User: The target is the DUF3253 domain-containing protein from leotiomyceta, possibly just one domain of it.

Target sequence: MEEPRDILYSHLSNLLNTREYPKTICPSEVARALSRSDLDLLHAESWRDTMPSIRELVWAMRDAGEVEILQKGEVLENDVGLEQIKGPIRARKTQP

Starting nanobody, numbered sequentially along the chain: EVQLVESGGGLVQAGGSLRLSCAASGSISSIYVMGWYRQAPGKQRVVVASITRDGRINYSNSVKGRFTISRDNAKNTVYLQMNSLKPEDTAVYYCWLADYNVRNYWGQGTQVTVSS

The predicted pose of the binder on its target:
């Protein structure tokens, strides 16, 4: 239990898989779903501490082709990086 | 942590081919995806190709049909076969790895230059 390797990915993937397309999720939904045990294993004092990691994971999943990222209702171009974005984002699974 | 060791790159004439490789070592049991980004002069670093642990492959539109990513799971090594190279493929190519816990790792980059 000291080295949880996919806590964030598992929560994010589950939420993405259960959200009916074309609906989106907010990264904070993943953070708020973490249990106290999850937070302890991630060495986080609160769910807010996990937000940067979840955002980075969302971008990695986009670059892997698993999700698309939206801002203000529009899908972001693939060449838009995490460091270029200000404000809230949404994500959803890509369709085959 | 994770170490990425890249090889390949160089100067080639348009229409030619190059093969890049990148080996991952260290704490690699949590690898989610490996792949390649490139950065042309004055441009942002952008994804070129990726392959997930379960074998899902993604390419940018600009390289589809010309580039092939593959992976040797036994060696934790990813390859990028680049065929039909064009001058616009000139860039620094970076090996990239992301783990399931969001950490991104980058190689030092290798220059690919395609002359007309």
């Amino acid at each position: 239990m000291e080295e949880p390797r996919d806590i964030l990915y598992s929560h994010l993937s589950n939420l993405l898989n259960t959200r009916e397309y074309p609906k989106t999720i907010c990264p904070s939904e993943v953070a708020r779903a973490l249990s106290r045990s999850d937070l302890d294993l991630l060495h986080a004092e609160s769910w807010r501490d996990t937000m940067p990691s979840i955002r980075e994971l969302v971008w990695a999943m986009r670059d892997a082709g698993e999700v698309e990222i939206l801002q203000k209702g529009e899908v972001l171009e693939n060449d838009v990086g995490l460091e270029q974005i200000k404000g809230p984002i949404r994500a959803r699974k890509t369709q085959p | 942590e994770v170490q990425l060791v890249e090889s390949g790159g160089g100067l080639v004439q348009a229409g030619g081919s190059l093969r890049l490789s990148c080996a991952a070592s260290g704490s690699i049991s949590s690898i989610y995806v490996m792949g390649w980004y490139r950065q042309a002069p004055g441009k942002q670093r952008v994804v070129v190709a990726s392959i997930t642990r379960d074998g899902r492959i993604n390419y940018s539109n600009s390289v589809k049909g010309r580039f092939t990513i593959s992976r040797d799971n036994a060696k934790n090594t990813v390859y990028l076969q680049m065929n039909s190279l064009k001058p616009e493929d000139t860039a620094v190519y970076y090996c990239w790895l992301a783990d399931y816990n969001v950490r991104n790792y980058w190689g030092q980059g290798t220059q690919v230059t395609v002359s007309s």

Expert: Every structure and binding outcome here is a computed prediction, not an experimental measurement.

User: The first candidate is p.Tyr32Phe/p.Thr52Ser/p.Tyr100Arg, spanning the binder's three CDR loops. The starting design has no reliable pose, so these residues have no known partners. Worth it?

Expert: Probably not; binding is predicted to fall. The candidate has no reliable pose either, so contacts cannot explain the drop. The starting design remains the template.

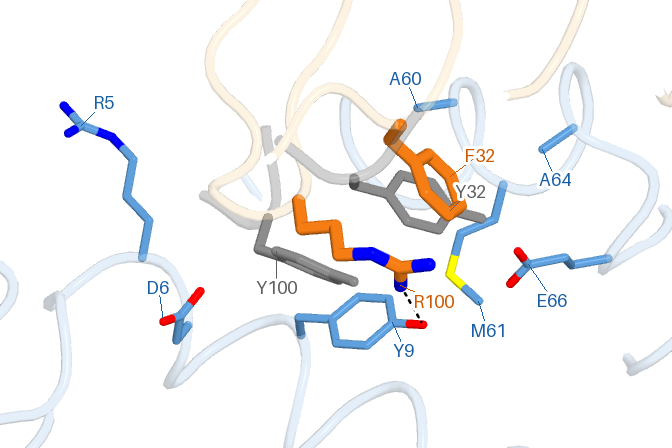
Close-up of p.Tyr32Phe/p.Tyr100Arg near Tyr9, Met61 and Glu66, with old side chains gray, new ones orange and target residues blue. Throughout, dashed lines are the polar contacts of just the one model drawn; the text goes by what most predictions agree on, which may be fewer bonds.

User: Would p.Asn58Arg, in CDR2 and likewise without known partners, help or hurt?

Expert: Hurt, by prediction. A small amide becomes a long, positive side chain, and the binder still finds no convincing placement. The template stays.

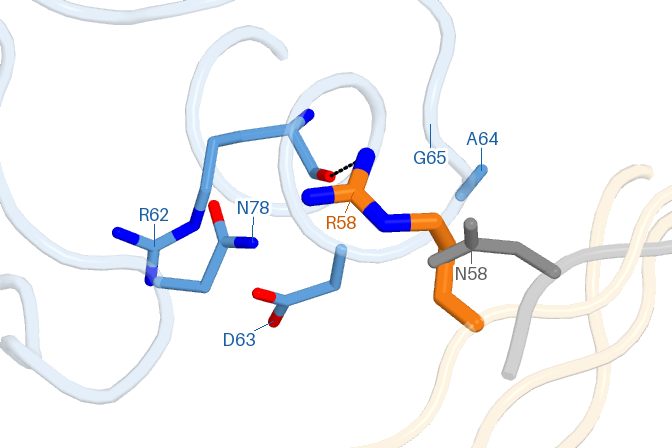
Position 58 in p.Asn58Arg, near the target's Arg62, Asp63 and Asn78.

User: Val102 in CDR3 has no established contacts. Does binding go down after p.Val102Trp?

Expert: No, it is predicted to go up, and a credible pose appears. Trp102 lies against the target's Tyr9, Leu57, Ala60, Met61, Ala64 and Glu66, and hydrogen-bonds through its backbone to Arg5. The broad indole ring probably anchors the binder by covering this largely hydrophobic helical surface. This becomes the template.

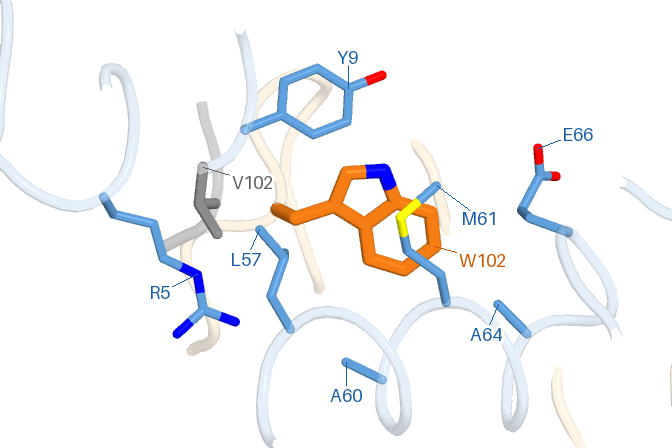
The designs before and after p.Val102Trp, superimposed by the target's Tyr9, Leu57 and Met61.

User: What is your verdict on p.Ala98Phe? Ala98, in CDR3, makes no lasting contact with the target.

Expert: A major hindrance to predicted binding, and the pose becomes uncertain. One possibility is that a second bulky ring crowds the region Trp102 occupies. The template keeps Ala98.

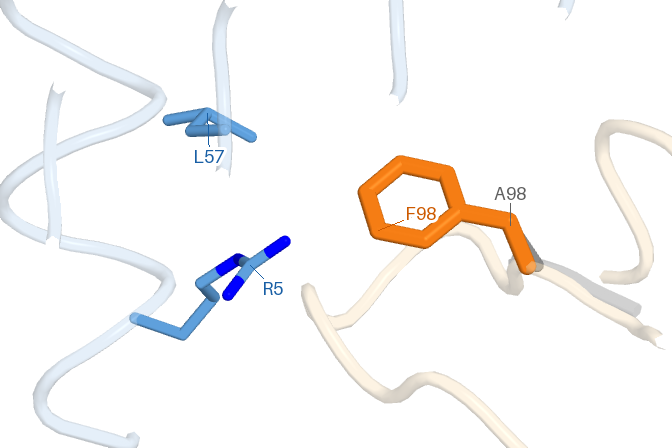
The p.Ala98Phe candidate laid onto the template's pose, with the target's Arg5 and Leu57.

User: Arg56 in CDR2 forms a salt bridge with the target's Glu66 and a hydrogen bond to the Gly65 backbone. Is p.Arg56Lys worthwhile?

Expert: Not for binding; little change is expected. Lysine keeps both interactions and adds a hydrogen bond to the target's Thr94. Either flexible, positive side chain seems to suit this acidic loop. The template is unchanged.

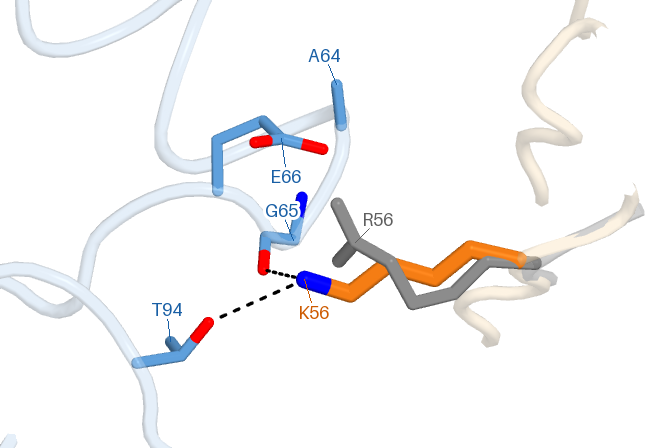
Position 56 in p.Arg56Lys, beside the target's Gly65, Glu66 and Thr94.

User: Arg103 in CDR3 rests against the target's Arg5. Would p.Arg103Asn help or hurt?

Expert: Neither, really, in the prediction. Asparagine rests against Arg5 too. Removing a positive charge beside another might seem useful, but this contact appears indifferent to it. Arg103 stays.

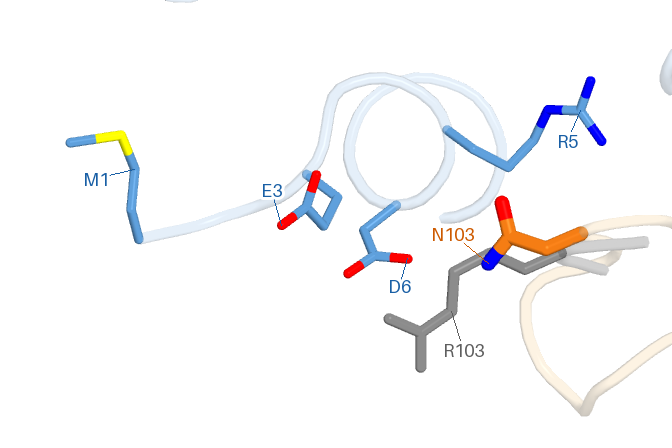
The p.Arg103Asn site, with the target's Glu3, Arg5 and Asp6.

User: Tyr32 in CDR1 touches the target's Glu66 and hydrogen-bonds to it. Does p.Tyr32Phe alone lower binding?

Expert: No, predicted binding stays about level. Phenylalanine lacks the hydroxyl and loses the hydrogen bond, but keeps the ring against Glu66. That bond apparently adds little in this pose. The template keeps tyrosine.

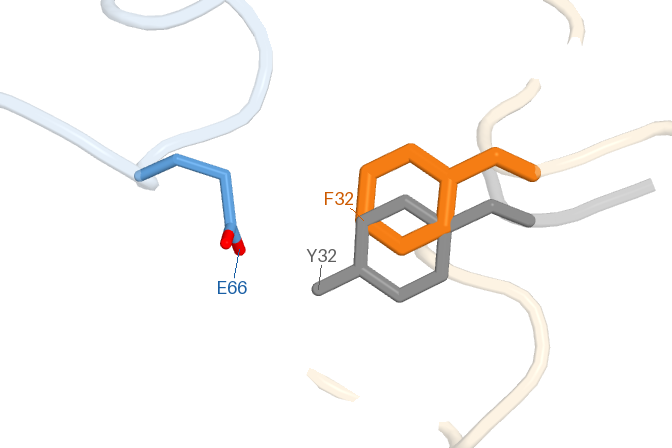
Position 32 in p.Tyr32Phe, next to the target's Glu66.

User: How do you judge p.Arg56Tyr, replacing the arginine that bonds to the target's Gly65 and Glu66?

Expert: A hindrance: predicted binding drops and the pose is no longer dependable. Lysine is tolerated here while tyrosine is not, which suggests that the site prefers a flexible cation to a rigid, neutral ring. Arg56 stays.

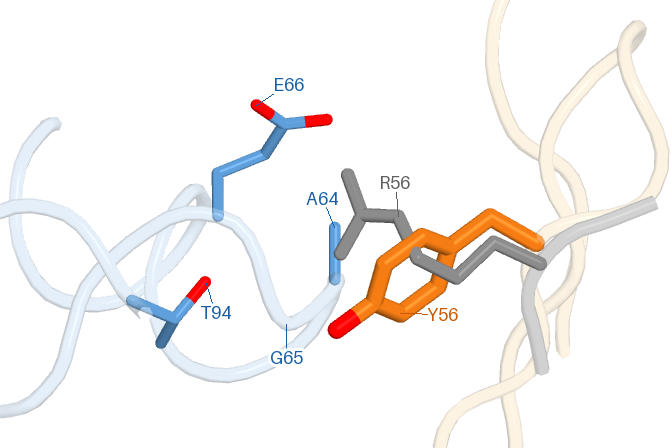
The p.Arg56Tyr site, with the target's Ala64, Gly65, Glu66 and Thr94.

User: Neither Ala98 nor Asp99 in CDR3 holds a steady contact with the target. Is p.Ala98Phe/p.Asp99Thr worth making?

Expert: Probably not; binding is predicted to fall sharply, with no trustworthy pose. This resembles p.Ala98Phe alone, so threonine evidently fails to rescue Phe98 in this template. Neither mutation is kept.

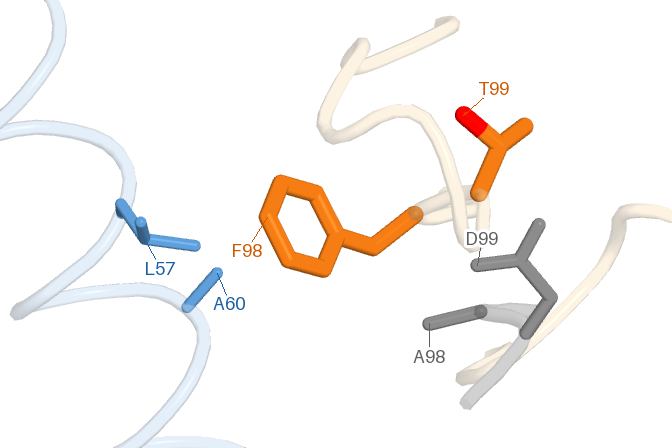
Close-up of p.Ala98Phe/p.Asp99Thr, with the target's Leu57 and Ala60.

User: Asn58 in CDR2 hydrogen-bonds to the target's Asp63 backbone and touches Gly65. In CDR3, Trp96 grazes the target's Ala60 and Ala64, and Asn101 meets Asp6. Would p.Asn58Thr/p.Trp96Thr/p.Asn101Phe help or hurt?

Expert: Hurt badly, according to the prediction, which no longer places the binder with confidence. Threonine may be too short for Asn58's hydrogen bond, losing Trp96 may leave a cavity, and phenylalanine is an unlikely partner for aspartate. Their shares cannot be separated. The template stands.

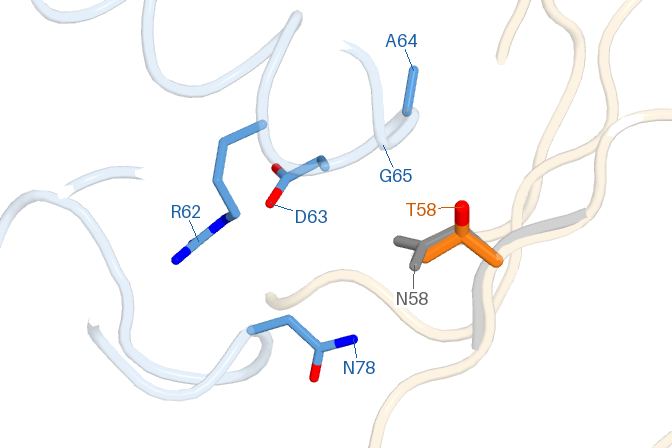
The p.Asn58Thr site laid onto the template's pose, near the target's Asp63 and Gly65.

User: Tyr59 in CDR2 hydrogen-bonds through its backbone to the target's Asn78. Does binding decline with p.Tyr59Leu?

Expert: No, it is predicted to rise. Leucine keeps that bond, and the binder's Arg56 gains one to the target's Ala64 backbone. The new side chain makes no evident contact, so the benefit may be indirect, perhaps through how CDR2 settles. This is the new template.

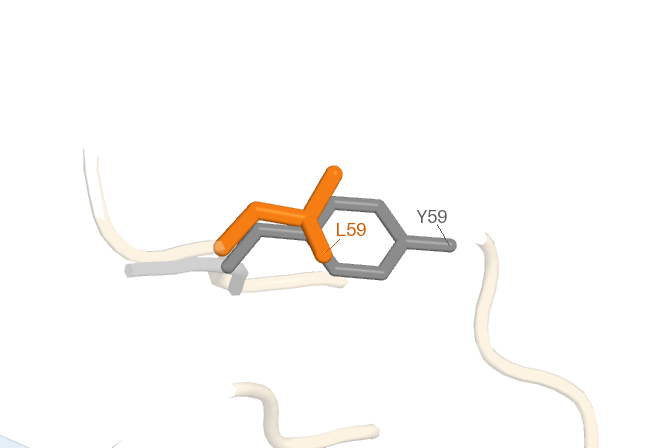
Close-up of p.Tyr59Leu, with no target residue near enough to be drawn.

User: What about p.Ala98Phe/p.Trp102Val: help, hindrance or neither? Ala98 has no steady partner, while Trp102 covers the target's patch around Tyr9, Leu57, Ala60 and Met61.

Expert: A great help to predicted binding, and the pose shifts. Phe98 packs against the target's Glu56, Leu57 and Ala60, Val102 meets Ser53 and Leu57, and the binder's Tyr32 gains Tyr9, Met61 and Ala64. The binder gives up its hydrogen bonds from Arg56 to Ala64 and Leu59 to Asn78, along with Gln44's contact with Glu83.

Phe98 fares poorly alongside Trp102, so the two rings probably compete for Leu57 and Ala60. With valine at 102, Phe98 and Tyr32 can apparently share the surface that tryptophan covers in the previous template. Leu59 is also present now and may contribute. This candidate becomes the template.

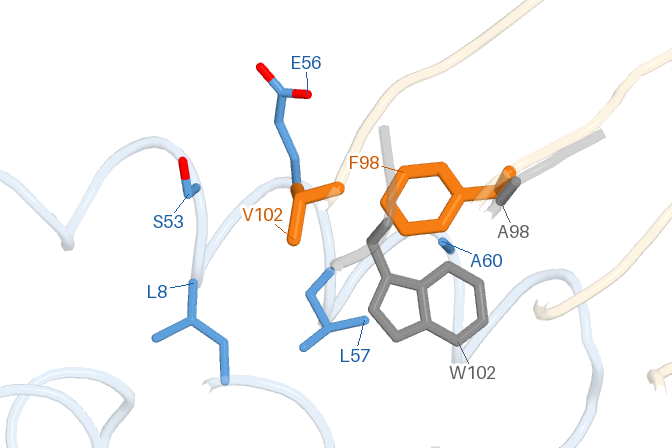
The designs before and after p.Ala98Phe/p.Trp102Val, superimposed by the target's Ser53, Glu56, Leu57 and Ala60.

User: Arg56 now simply rests on the target's Glu66, while Ser30 in CDR1 and Asp99 in CDR3 lack steady partners. Is p.Ser30Asn/p.Arg56Lys/p.Asp99Thr worth it?

Expert: Probably, yes; a gain in binding is predicted. Lys56 lies against both Gly65 and Glu66 of the target, while Asn30 and Thr99 make no lasting contact. Lysine may fit the shifted pose better, or the others may influence loop shape, but no mutation can be credited alone. All three enter the template.

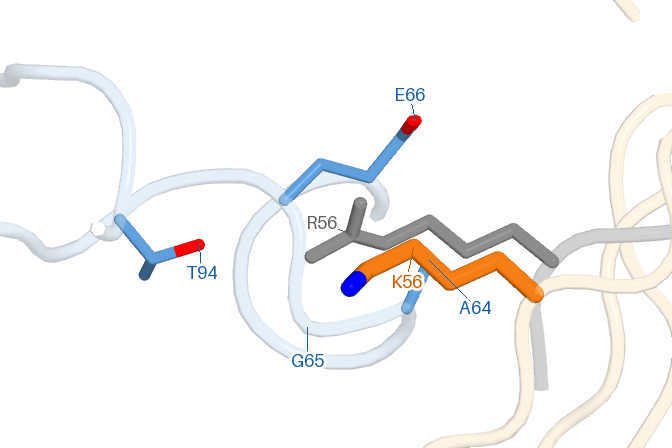
The p.Arg56Lys site, with the target's Ala64, Gly65 and Glu66.

User: Ser29 in CDR1 has no steady partner, Asn101 brushes the target's Asp6, and Val102 sits on Ser53 and Leu57. Would p.Ser29Phe/p.Asn101Asp/p.Val102Ala help or hurt?

Expert: Hurt, by prediction. Asp101 gains a salt bridge, packing and a backbone hydrogen bond with the target's Arg5, while Phe29 finds no partner. Ala102 keeps Ser53 but loses Leu57, and the binder's Val33 loses the target's Ala64. Lost hydrophobic packing may outweigh the polar gains, though the mutations are not tested separately. The template stays.

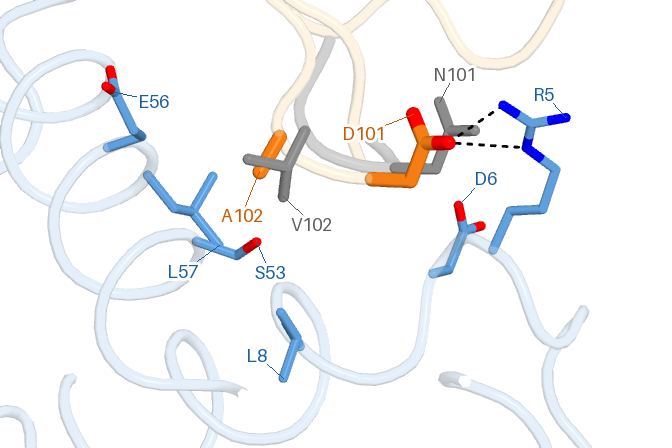
Close-up of p.Asn101Asp/p.Val102Ala, with the target's Arg5, Ser53 and Leu57.

User: Tyr100 in CDR3 leans on the target's Tyr9. Does binding go down after p.Tyr100Arg?

Expert: No, it is expected to stay about level. Arginine keeps Tyr9 and also reaches Asp6; its flat guanidinium group can plausibly stand in for a ring. The binder's Gln44 gains a hydrogen bond to the target's Asp79 backbone and Val102 touches Glu56, without a net benefit. The template keeps Tyr100.

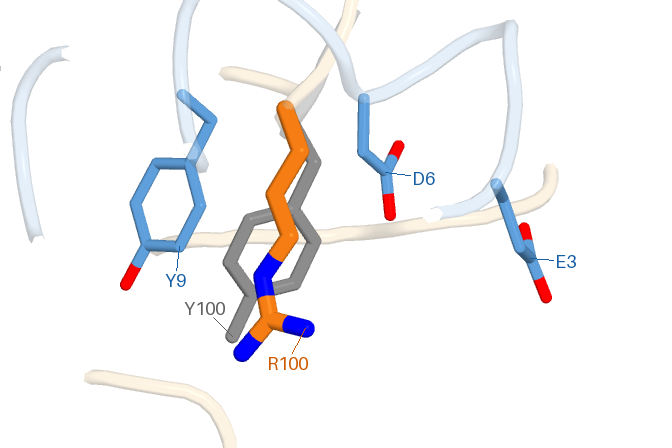
Position 100 in p.Tyr100Arg, near the target's Glu3, Asp6 and Tyr9.

User: Lys56 lies against the target's Gly65 and Glu66, and Asn104 in CDR3 just skims Glu56. What is your verdict on p.Lys56Arg/p.Asn104Lys?

Expert: A severe hindrance to predicted binding, even though Arg56 forms a salt bridge with Glu66 and Lys104 forms one with Glu56. The Gly65 contact disappears, and the binder's framework Tyr37 no longer packs against the target's Asp63. Exposed salt bridges often barely repay the cost of shedding water, but the contacts do not fully explain so large a drop. Arginine serves well at 56 in earlier templates, which casts suspicion on Lys104 without isolating it. Neither is kept.

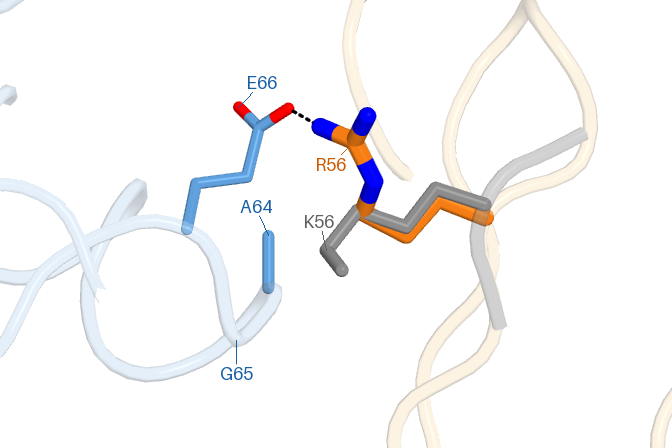
The p.Lys56Arg site, beside the target's Ala64, Gly65 and Glu66.

User: Which design comes out best overall?

Expert: The current template, which differs from the start by p.Ser30Asn/p.Arg56Lys/p.Tyr59Leu/p.Ala98Phe/p.Asp99Thr. It is predicted to bind far better than the starting design, with a confidently modelled interface.

Its sequence is: EVQLVESGGGLVQAGGSLRLSCAASGSISNIYVMGWYRQAPGKQRVVVASITRDGKINLSNSVKGRFTISRDNAKNTVYLQMNSLKPEDTAVYYCWLFTYNVRNYWGQGTQVTVSS

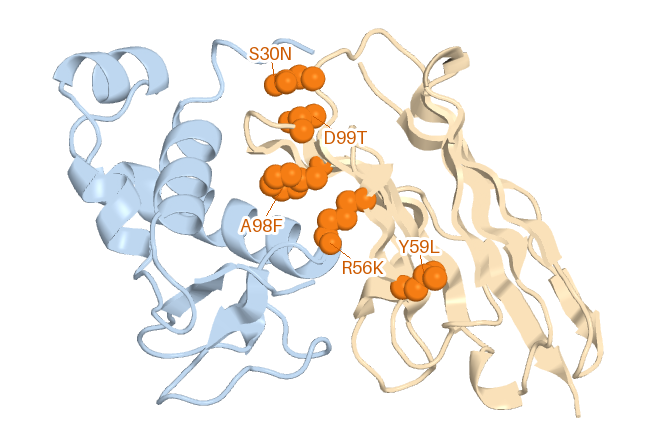
The whole final complex, with the target pale blue, the binder pale orange and side chains that differ from the start as orange spheres.

User: What does this target want from a binder?

Expert: The predictions favor well-fitted hydrophobic cover for its helical surface. An aromatic ring at binder position 98 covers Leu57 and Ala60, a modest valine at 102 meets Ser53 and Leu57, and Tyr32 spans Tyr9, Met61 and Ala64 while hydrogen-bonding to Glu66. The binder's Val33 adds packing on Ala64, and Trp96 on Ala60 and Asp63. Position 100 accepts tyrosine or arginine against Tyr9.

Around that patch, the modelled interface relies on polar side chains. The binder's Tyr37 hydrogen-bonds to the target's Asp63, Ser50 and Asn58 to that residue's backbone, and Gln44 to Gln84, while framework Val46 and Val47 rest on Asp79 and Asp63. Position 56 favors a flexible cation beside Gly65 and Glu66, with lysine in the best design, and leucine is preferred to tyrosine at 59.

The predictions argue against large rings at both 98 and 102, tyrosine at 56, and combinations that shrink Trp96, Asn58 or Val102. They also give no reason to pursue extra salt bridges at the expense of existing packing.